Reshaping a nanobody against a bacterial hydrolase-like domain

A glutamate sits on a loop at the end of a hydrophobic strand, with helices close by. It marks the binding site on our target, a bacterial KANL3/Tex30 alpha/beta hydrolase-like domain-containing protein. Every structure here, and every gain, loss or tie in binding, was computed rather than measured.

Target: MGKARKVRDEVLLALETPVLFVQGTRDRLCPLETLGEVRARMSAPNELFVVETGDHSLQVTKTHTKQTGVTQAESDAAVLAAIEAFLAQAAE

Starting nanobody: QVQLQESGGGLVQAGGSLRLSCAASGRTSSIGFMGWFRQAPGKEREFVATIYWSTGKAYYTDSVKGRFTISRDNAKNTVYLQMNSLKPDDTAVYYCAALPRTYFLSPNPERYAYWGQGTQVTVSS

A model of the two together, with the target as the first chain:
Amino acid sequence: MGKARKVRDEVLLALETPVLFVQGTRDRLCPLETLGEVRARMSAPNELFVVETGDHSLQVTKTHTKQTGVTQAESDAAVLAAIEAFLAQAAE
Amino acid sequence: QVQLQESGGGLVQAGGSLRLSCAASGRTSSIGFMGWFRQAPGKEREFVATIYWSTGKAYYTDSVKGRFTISRDNAKNTVYLQMNSLKPDDTAVYYCAALPRTYFLSPNPERYAYWGQGTQVTVSS
């Protein structure tokens, strides 16, 4: 697992095209802090959009829905809007 | 980068109303959500209400639904929290907070980059 992570990071550091990261806070494969360190080292322009309580499929928890009133559909729509905004910036 | 300034707190009898205001200045384009947390003595800071900057959609914690209304004045970069039917349990320091556009809505205060200094709301029985 450490070897696969090292290879992934080397690929990210070599990228030159803009990158949007969409990351759930329950995604254990790449904690937000670790991702922040790689993003800071990348030469490519990059942005981050975080889905609170999102897993690797960006599914949010029922607890989050109860605390805030947000629905899964609204969370998914926000991700799509972030992608659209990123693409519009990249086309400039 | 973003500065938040609250106003409108005070003392009110149960059943009364208060309106809180929070004005944002500085790099306001970085705001994704802006809203309110509160902290009662001996308790952790808890999410109350927020407004999604891009859509104007409001979100509330269960205990304030139907009693509190959050709104935004786009021209002034200001949010308001209209608090009606106040109860002694609403007594707390209310904090304005802004969540960067990098997050979609979070009730976790650790995600919030920008905070006001807080305004006391006291509801007497």

Numbering runs sequentially along each chain, and all edits were to the nanobody. Initially its CDR3 loop lay along the target's strand, with Thr102 and Phe104 making backbone hydrogen bonds to Val50. Ser106 and Arg111 held that glutamate, the target's Glu52, while Lys57 in CDR2 formed a salt bridge with the target's Glu74. Each step began from the best design so far, the working design.

The first step changed Thr102 to Asn and Phe104 to Tyr, a pair predicted to be detrimental to binding. Thr102 had rested against the target's Leu48, and Phe104 among its Phe49, Val70, Glu74, Ser75 and Ala78. The variant could not be placed reliably, so its contacts are unknown. Either added polar group may have suited these largely nonpolar surroundings poorly.

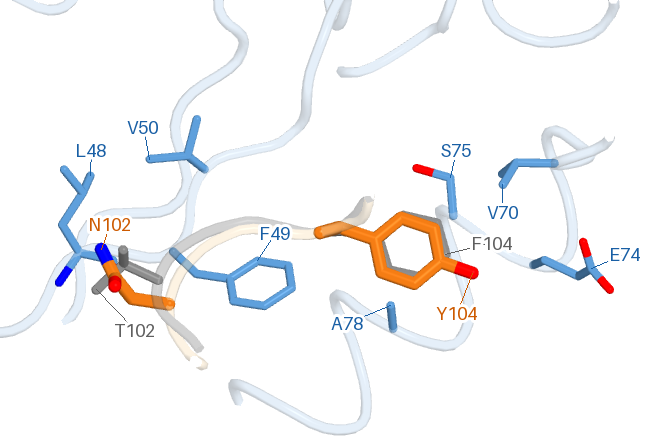
Thr102 to Asn and Phe104 to Tyr near Leu48, Phe49 and Val50, with old side chains gray, new ones orange and target residues blue. These views use one predicted model apiece and draw its polar contacts as dashes; the text counts only contacts that most of the models share.

Here was the call for Thr102 to Phe alone: predicted binding was sharply down. No dependable binding position emerged. A rigid ring may be too bulky to sit beside the target's Leu48 while the backbone pairs with Val50.

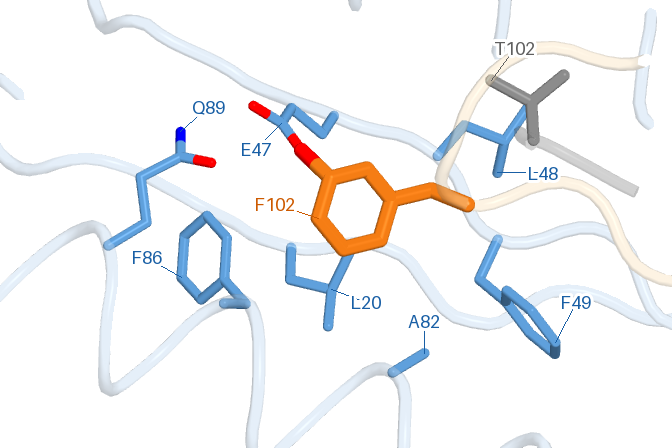
Thr102 to Phe near the target's Leu48, Phe49 and Phe86.

With Tyr103 to Asn and Pro107 to Ala engineered into CDR3, the target was expected to find a much looser partner. Tyr103 had covered the target's Val50, and Pro107 had met the helical His64, Gln67 and Thr68. Both replacements offer less nonpolar surface, a possible reason the complex became uncertain.

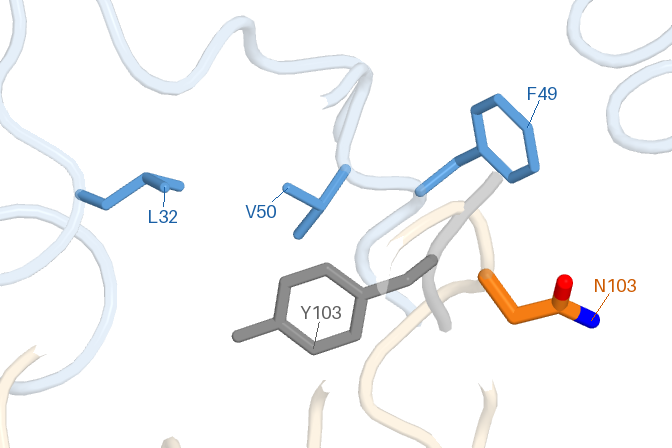
Tyr103 to Asn near the target's Leu32, Phe49 and Val50.

In silico, the affinity of the Leu105 to Asn variant declined steeply relative to the working design. This CDR3 leucine had leaned on the target's Thr68, and the amide left no trustworthy arrangement. Since the two are similar in size, hydrophobic character probably mattered.

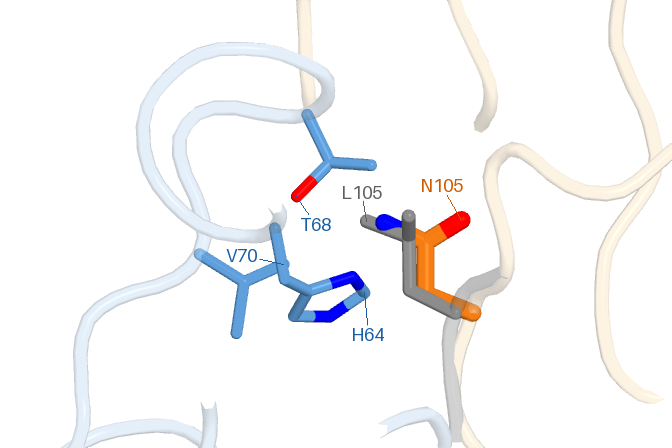
Leu105 to Asn near the target's His64, Thr68 and Val70.

For binding to the target, Pro107 to Ile was predicted to be beneficial, and it entered the working design. Of proline's target neighbours, isoleucine kept only Gln67, and framework Phe47 lost the target's Thr68. However, Leu105 gained a hydrogen bond, involving backbone, to the target's His64. Removing proline's constraint may have let the loop settle differently.

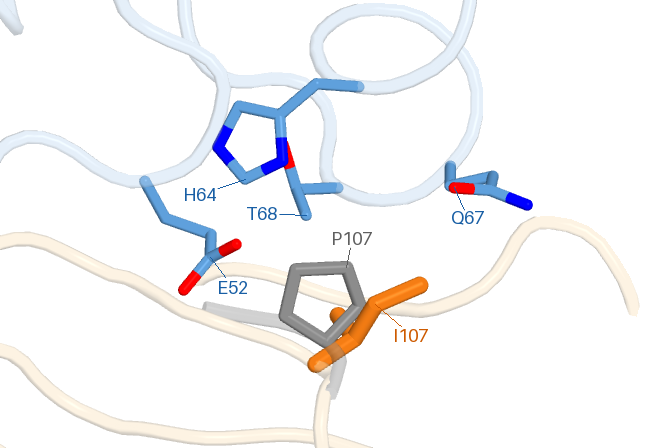
Pro107 to Ile near the target's His64, Gln67 and Thr68.

For Tyr52 to Arg in CDR2 with Arg111 to Tyr in CDR3, the computed call was binding far down. The nanobody's Tyr52 had only grazed the target's Ala78, whereas Arg111 had formed a salt bridge with the target's Glu52. The variant's placement was unclear. Tyrosine cannot supply that positive charge, though either edit could be responsible.

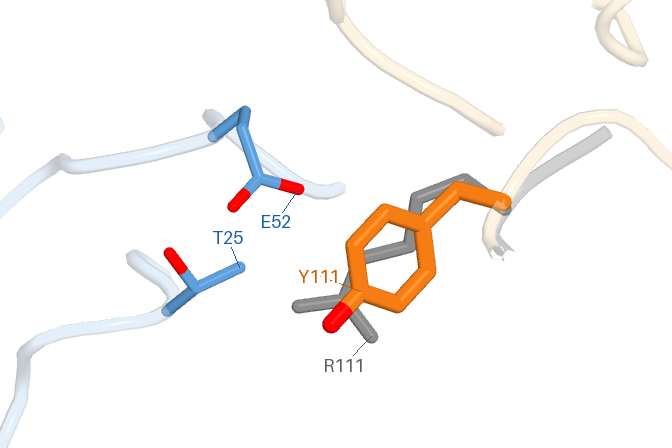
Arg111 to Tyr, overlaid on the earlier design's pose, near the target's Thr25 and Glu52.

Given Tyr52 to His alone, the nanobody was modelled as a looser partner. Histidine made no lasting target contact, and Leu105 traded its hydrogen bond to the target's His64 for contact with Val70. The tyrosine may have helped indirectly, by supporting CDR3.

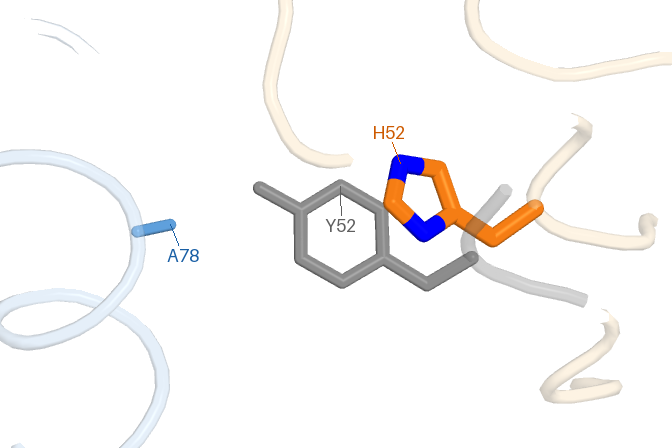
Tyr52 to His near the target's Ala78.

With Thr102 to Leu and Arg111 to Tyr, computed affinity fell far below the working design's. The complex was too uncertain to read. The charge facing the target's Glu52 was again removed, so leucine's fit against the target's Leu48 could not be judged separately.

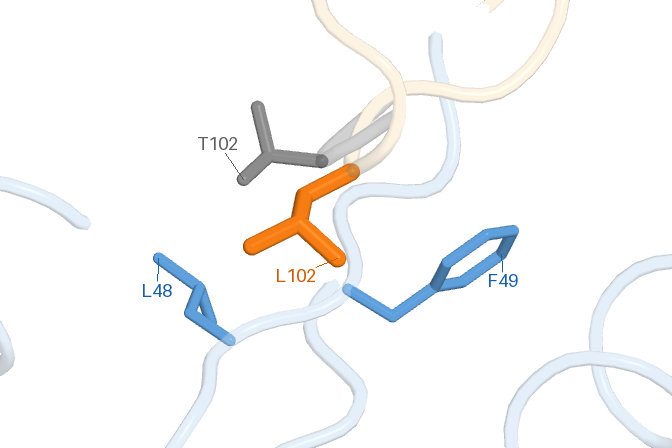
Thr102 to Leu near the target's Leu48 and Phe49.

Tyr59 to Ile in CDR2 plus Tyr103 to Lys was predicted to be strongly detrimental. The tyrosines had lain against the target's Val70 and Val50 respectively, and no credible placement remained. Putting a charge beside nonpolar Val50 is a plausible cost, though it was not tested alone.

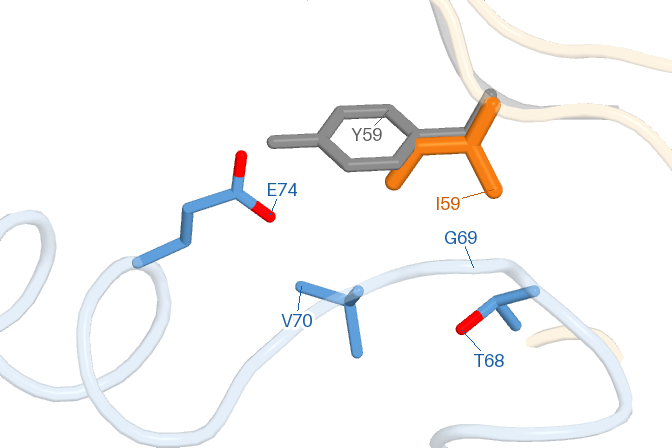
Tyr59 to Ile, overlaid on the earlier design's pose, near the target's Thr68, Val70 and Glu74.

The call for the nanobody's Tyr52 to Glu and Ile107 to Ser was a large drop in predicted binding. The model could not settle on a complex. Serine offers less surface to the target's Gln67, and a new negative charge may be unwelcome at a site already carrying glutamates.

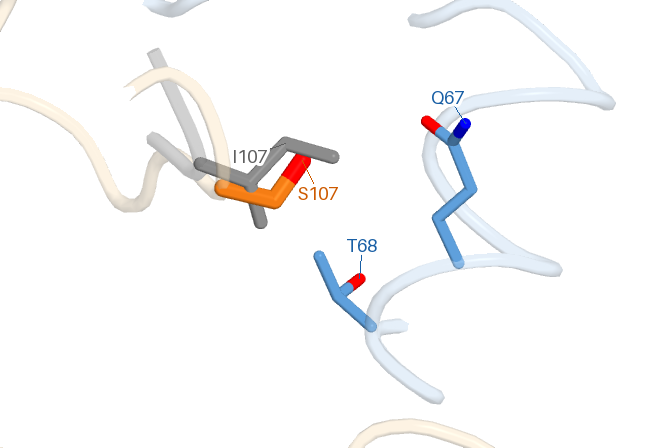
Ile107 to Ser, overlaid on the earlier design's pose, near the target's Gln67 and Thr68.

Ser106 to Gly together with Arg111 to Lys was expected to make a far looser partner. Both original residues had gripped the target's Glu52, and the variant's position was left in doubt. Lysine retains the charge but lacks arginine's broad hydrogen-bonding head, while glycine removes a hydroxyl and adds flexibility. Either could have undone the grip.

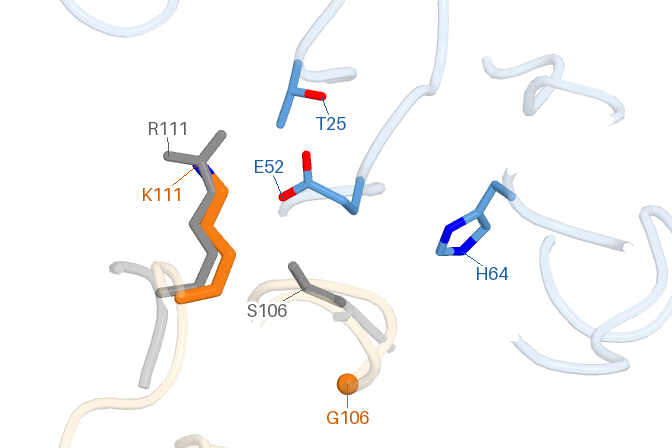
Ser106 to Gly and Arg111 to Lys, overlaid on the earlier design's pose, near the target's Thr25, Glu52 and His64.

In silico, Thr102 to Ile with Phe104 to Thr improved affinity over the working design, and both were kept. Ile102 still touched the target's Leu48, and both positions retained their backbone bonds to Val50. Thr104 gave up phenylalanine's reach toward the helix, instead meeting the target's Phe49 and Val51 and hydrogen bonding to the backbone of Glu52.

Elsewhere, Leu105 reached the target's Val70 and Arg111 its Thr25, while the Leu105 bond to His64 and the Ser106 bond to Glu52 disappeared. Both new residues branch at the beta carbon, which favors an extended backbone and may suit the strand pairing.

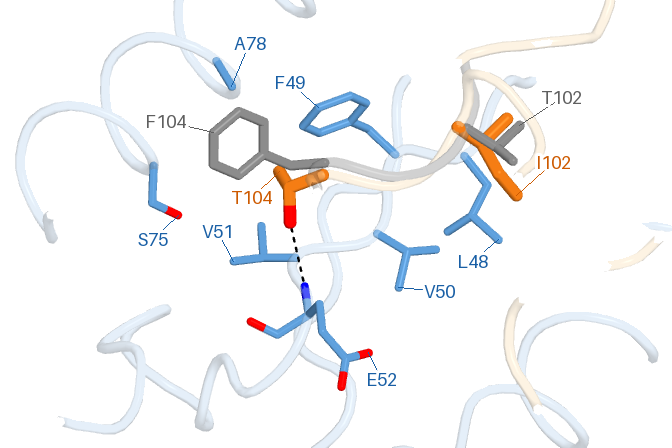
Thr102 to Ile and Phe104 to Thr along the target's Leu48, Phe49, Val50, Val51 and Glu52.

For binding, Tyr103 to Trp with Thr104 to Trp was predicted to be highly detrimental. No convincing fit along the target's Val50 was found. Tryptophan at 104 removes the hydroxyl available to the Glu52 backbone and is larger than even the original phenylalanine, so crowding is possible.

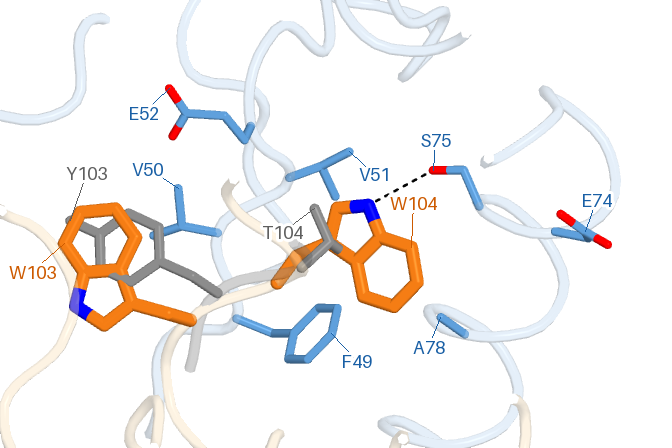
Tyr103 to Trp and Thr104 to Trp near the target's Phe49, Val50, Val51 and Glu52.

Leu105 to Val and Asn108 to Thr, both in CDR3, drew this call: predicted binding was down. The shorter valine kept the target's Thr68 but missed Val70, and Thr104 lost Val51, although Tyr59 picked up Thr68. Position 108 only brushed the target's Glu52 before and after, so leucine's lost reach seems the likelier cause.

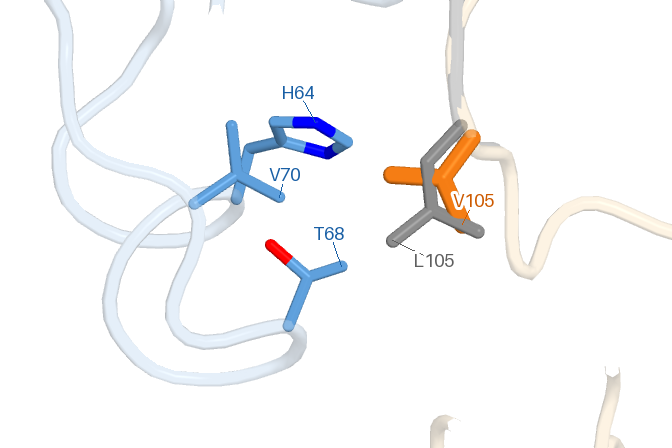
Leu105 to Val near the target's His64, Thr68 and Val70.

With Tyr103 to Ser and Ile107 to Leu built in, the target was expected to find a looser partner. Serine still met its Val50, leucine added Thr68 to Gln67, and CDR2 gained contacts with Gly69 and Glu74. But Ile102 left the target's Leu48 and Arg111 left Thr25, suggesting that gains on the helical side did not repay losses around the strand.

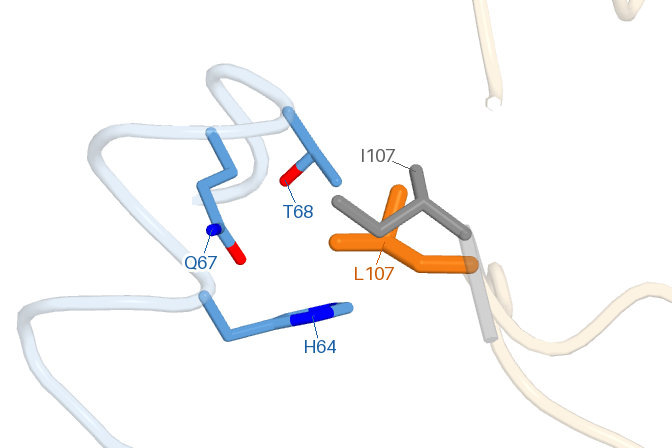
Ile107 to Leu near the target's His64, Gln67 and Thr68.

The computed affinity of Tyr59 to Val with Tyr103 to Trp rose above the working design's, and both edits were carried forward. Val59 met the target's Thr68 in place of Val70. Trp103 spanned the target's Val50 and Thr25, and Ser106 regained its hydrogen bond to Glu52. The broader ring may have helped, though neither edit was isolated. Its acceptance here also points to Trp104 as the earlier double tryptophan's problem.

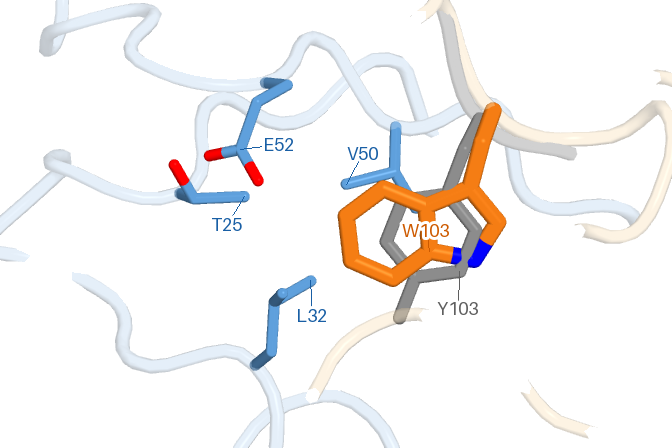
Tyr103 to Trp near the target's Thr25, Leu32, Val50 and Glu52.

Tyr52 to Met and Val59 to Gly were modelled as severely detrimental to binding. Tyr52 had skimmed the target's Val70 and Val59 had touched Thr68, but neither replacement held a consistent contact. CDR2 probably lost both surface and internal support.

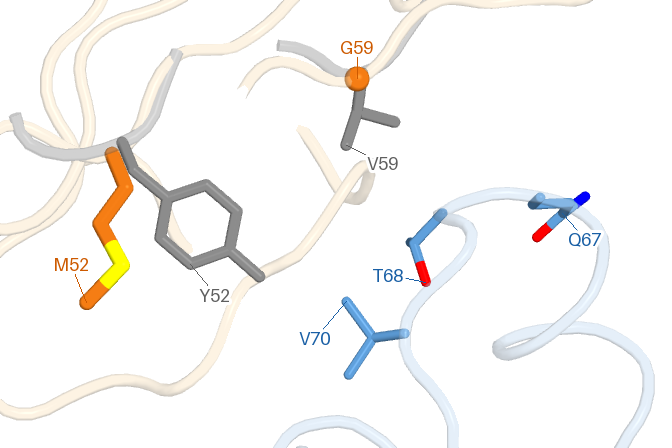
Tyr52 to Met and Val59 to Gly near the target's Gln67, Thr68 and Val70.

For Arg101 to Trp in CDR3, the call was lower predicted binding. Both side chains made only glancing contact with the target's Phe49, so the contacts do not explain the decline.

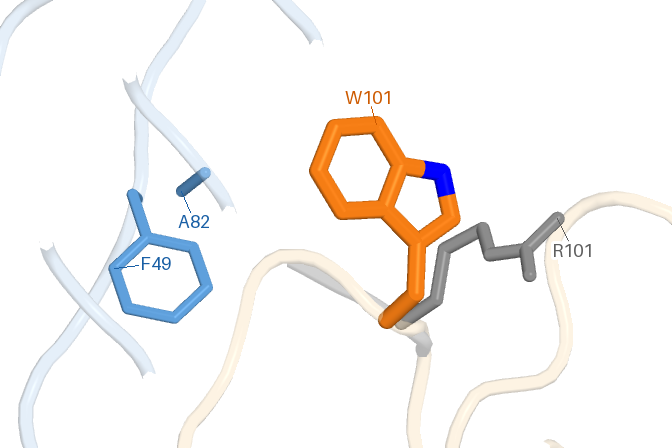
Arg101 to Trp near the target's Phe49 and Ala82.

The best design overall therefore carried Tyr59 to Val, Thr102 to Ile, Tyr103 to Trp, Phe104 to Thr and Pro107 to Ile. Its predicted binding was far better than the starting nanobody's, with moderate confidence in the modelled interface.

Final nanobody: QVQLQESGGGLVQAGGSLRLSCAASGRTSSIGFMGWFRQAPGKEREFVATIYWSTGKAVYTDSVKGRFTISRDNAKNTVYLQMNSLKPDDTAVYYCAALPRIWTLSINPERYAYWGQGTQVTVSS

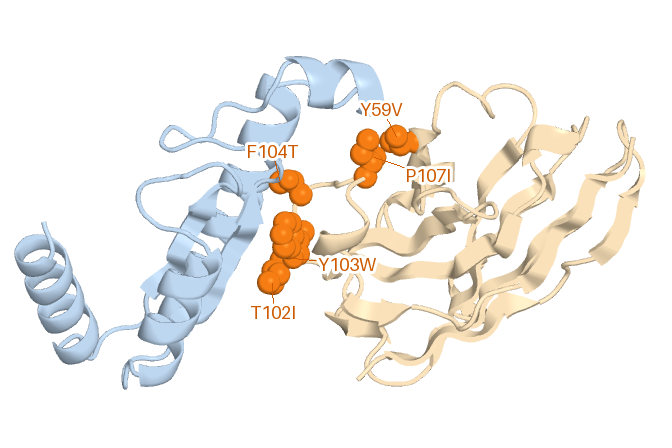
The final complex, with the target pale blue, the nanobody pale orange and the changed side chains as orange spheres.

For this target, the predictions favor a CDR3 that pairs its backbone with Val50. That segment did best with isoleucine at 102 against the target's Leu48, a broad aromatic at 103 over Val50 and Thr25, and a compact threonine at 104 reaching the Glu52 backbone. On the helical side, the predictions favor hydrophobic Leu105 and Val59 against the target's Thr68, and Ile107 against its Gln67. They also support keeping Ser106 and Arg111 on the target's Glu52, along with the nanobody's peripheral Tyr52 and Arg101. Lys57 paired with the target's Glu74 but was never edited.

The models argue against a bulky ring at 102, tryptophan at 104, small or charged residues at 103, a polar or shortened side chain at 105, and stripping down 59 or 107. Many of these warnings come from paired edits, so they are less certain than those from single changes.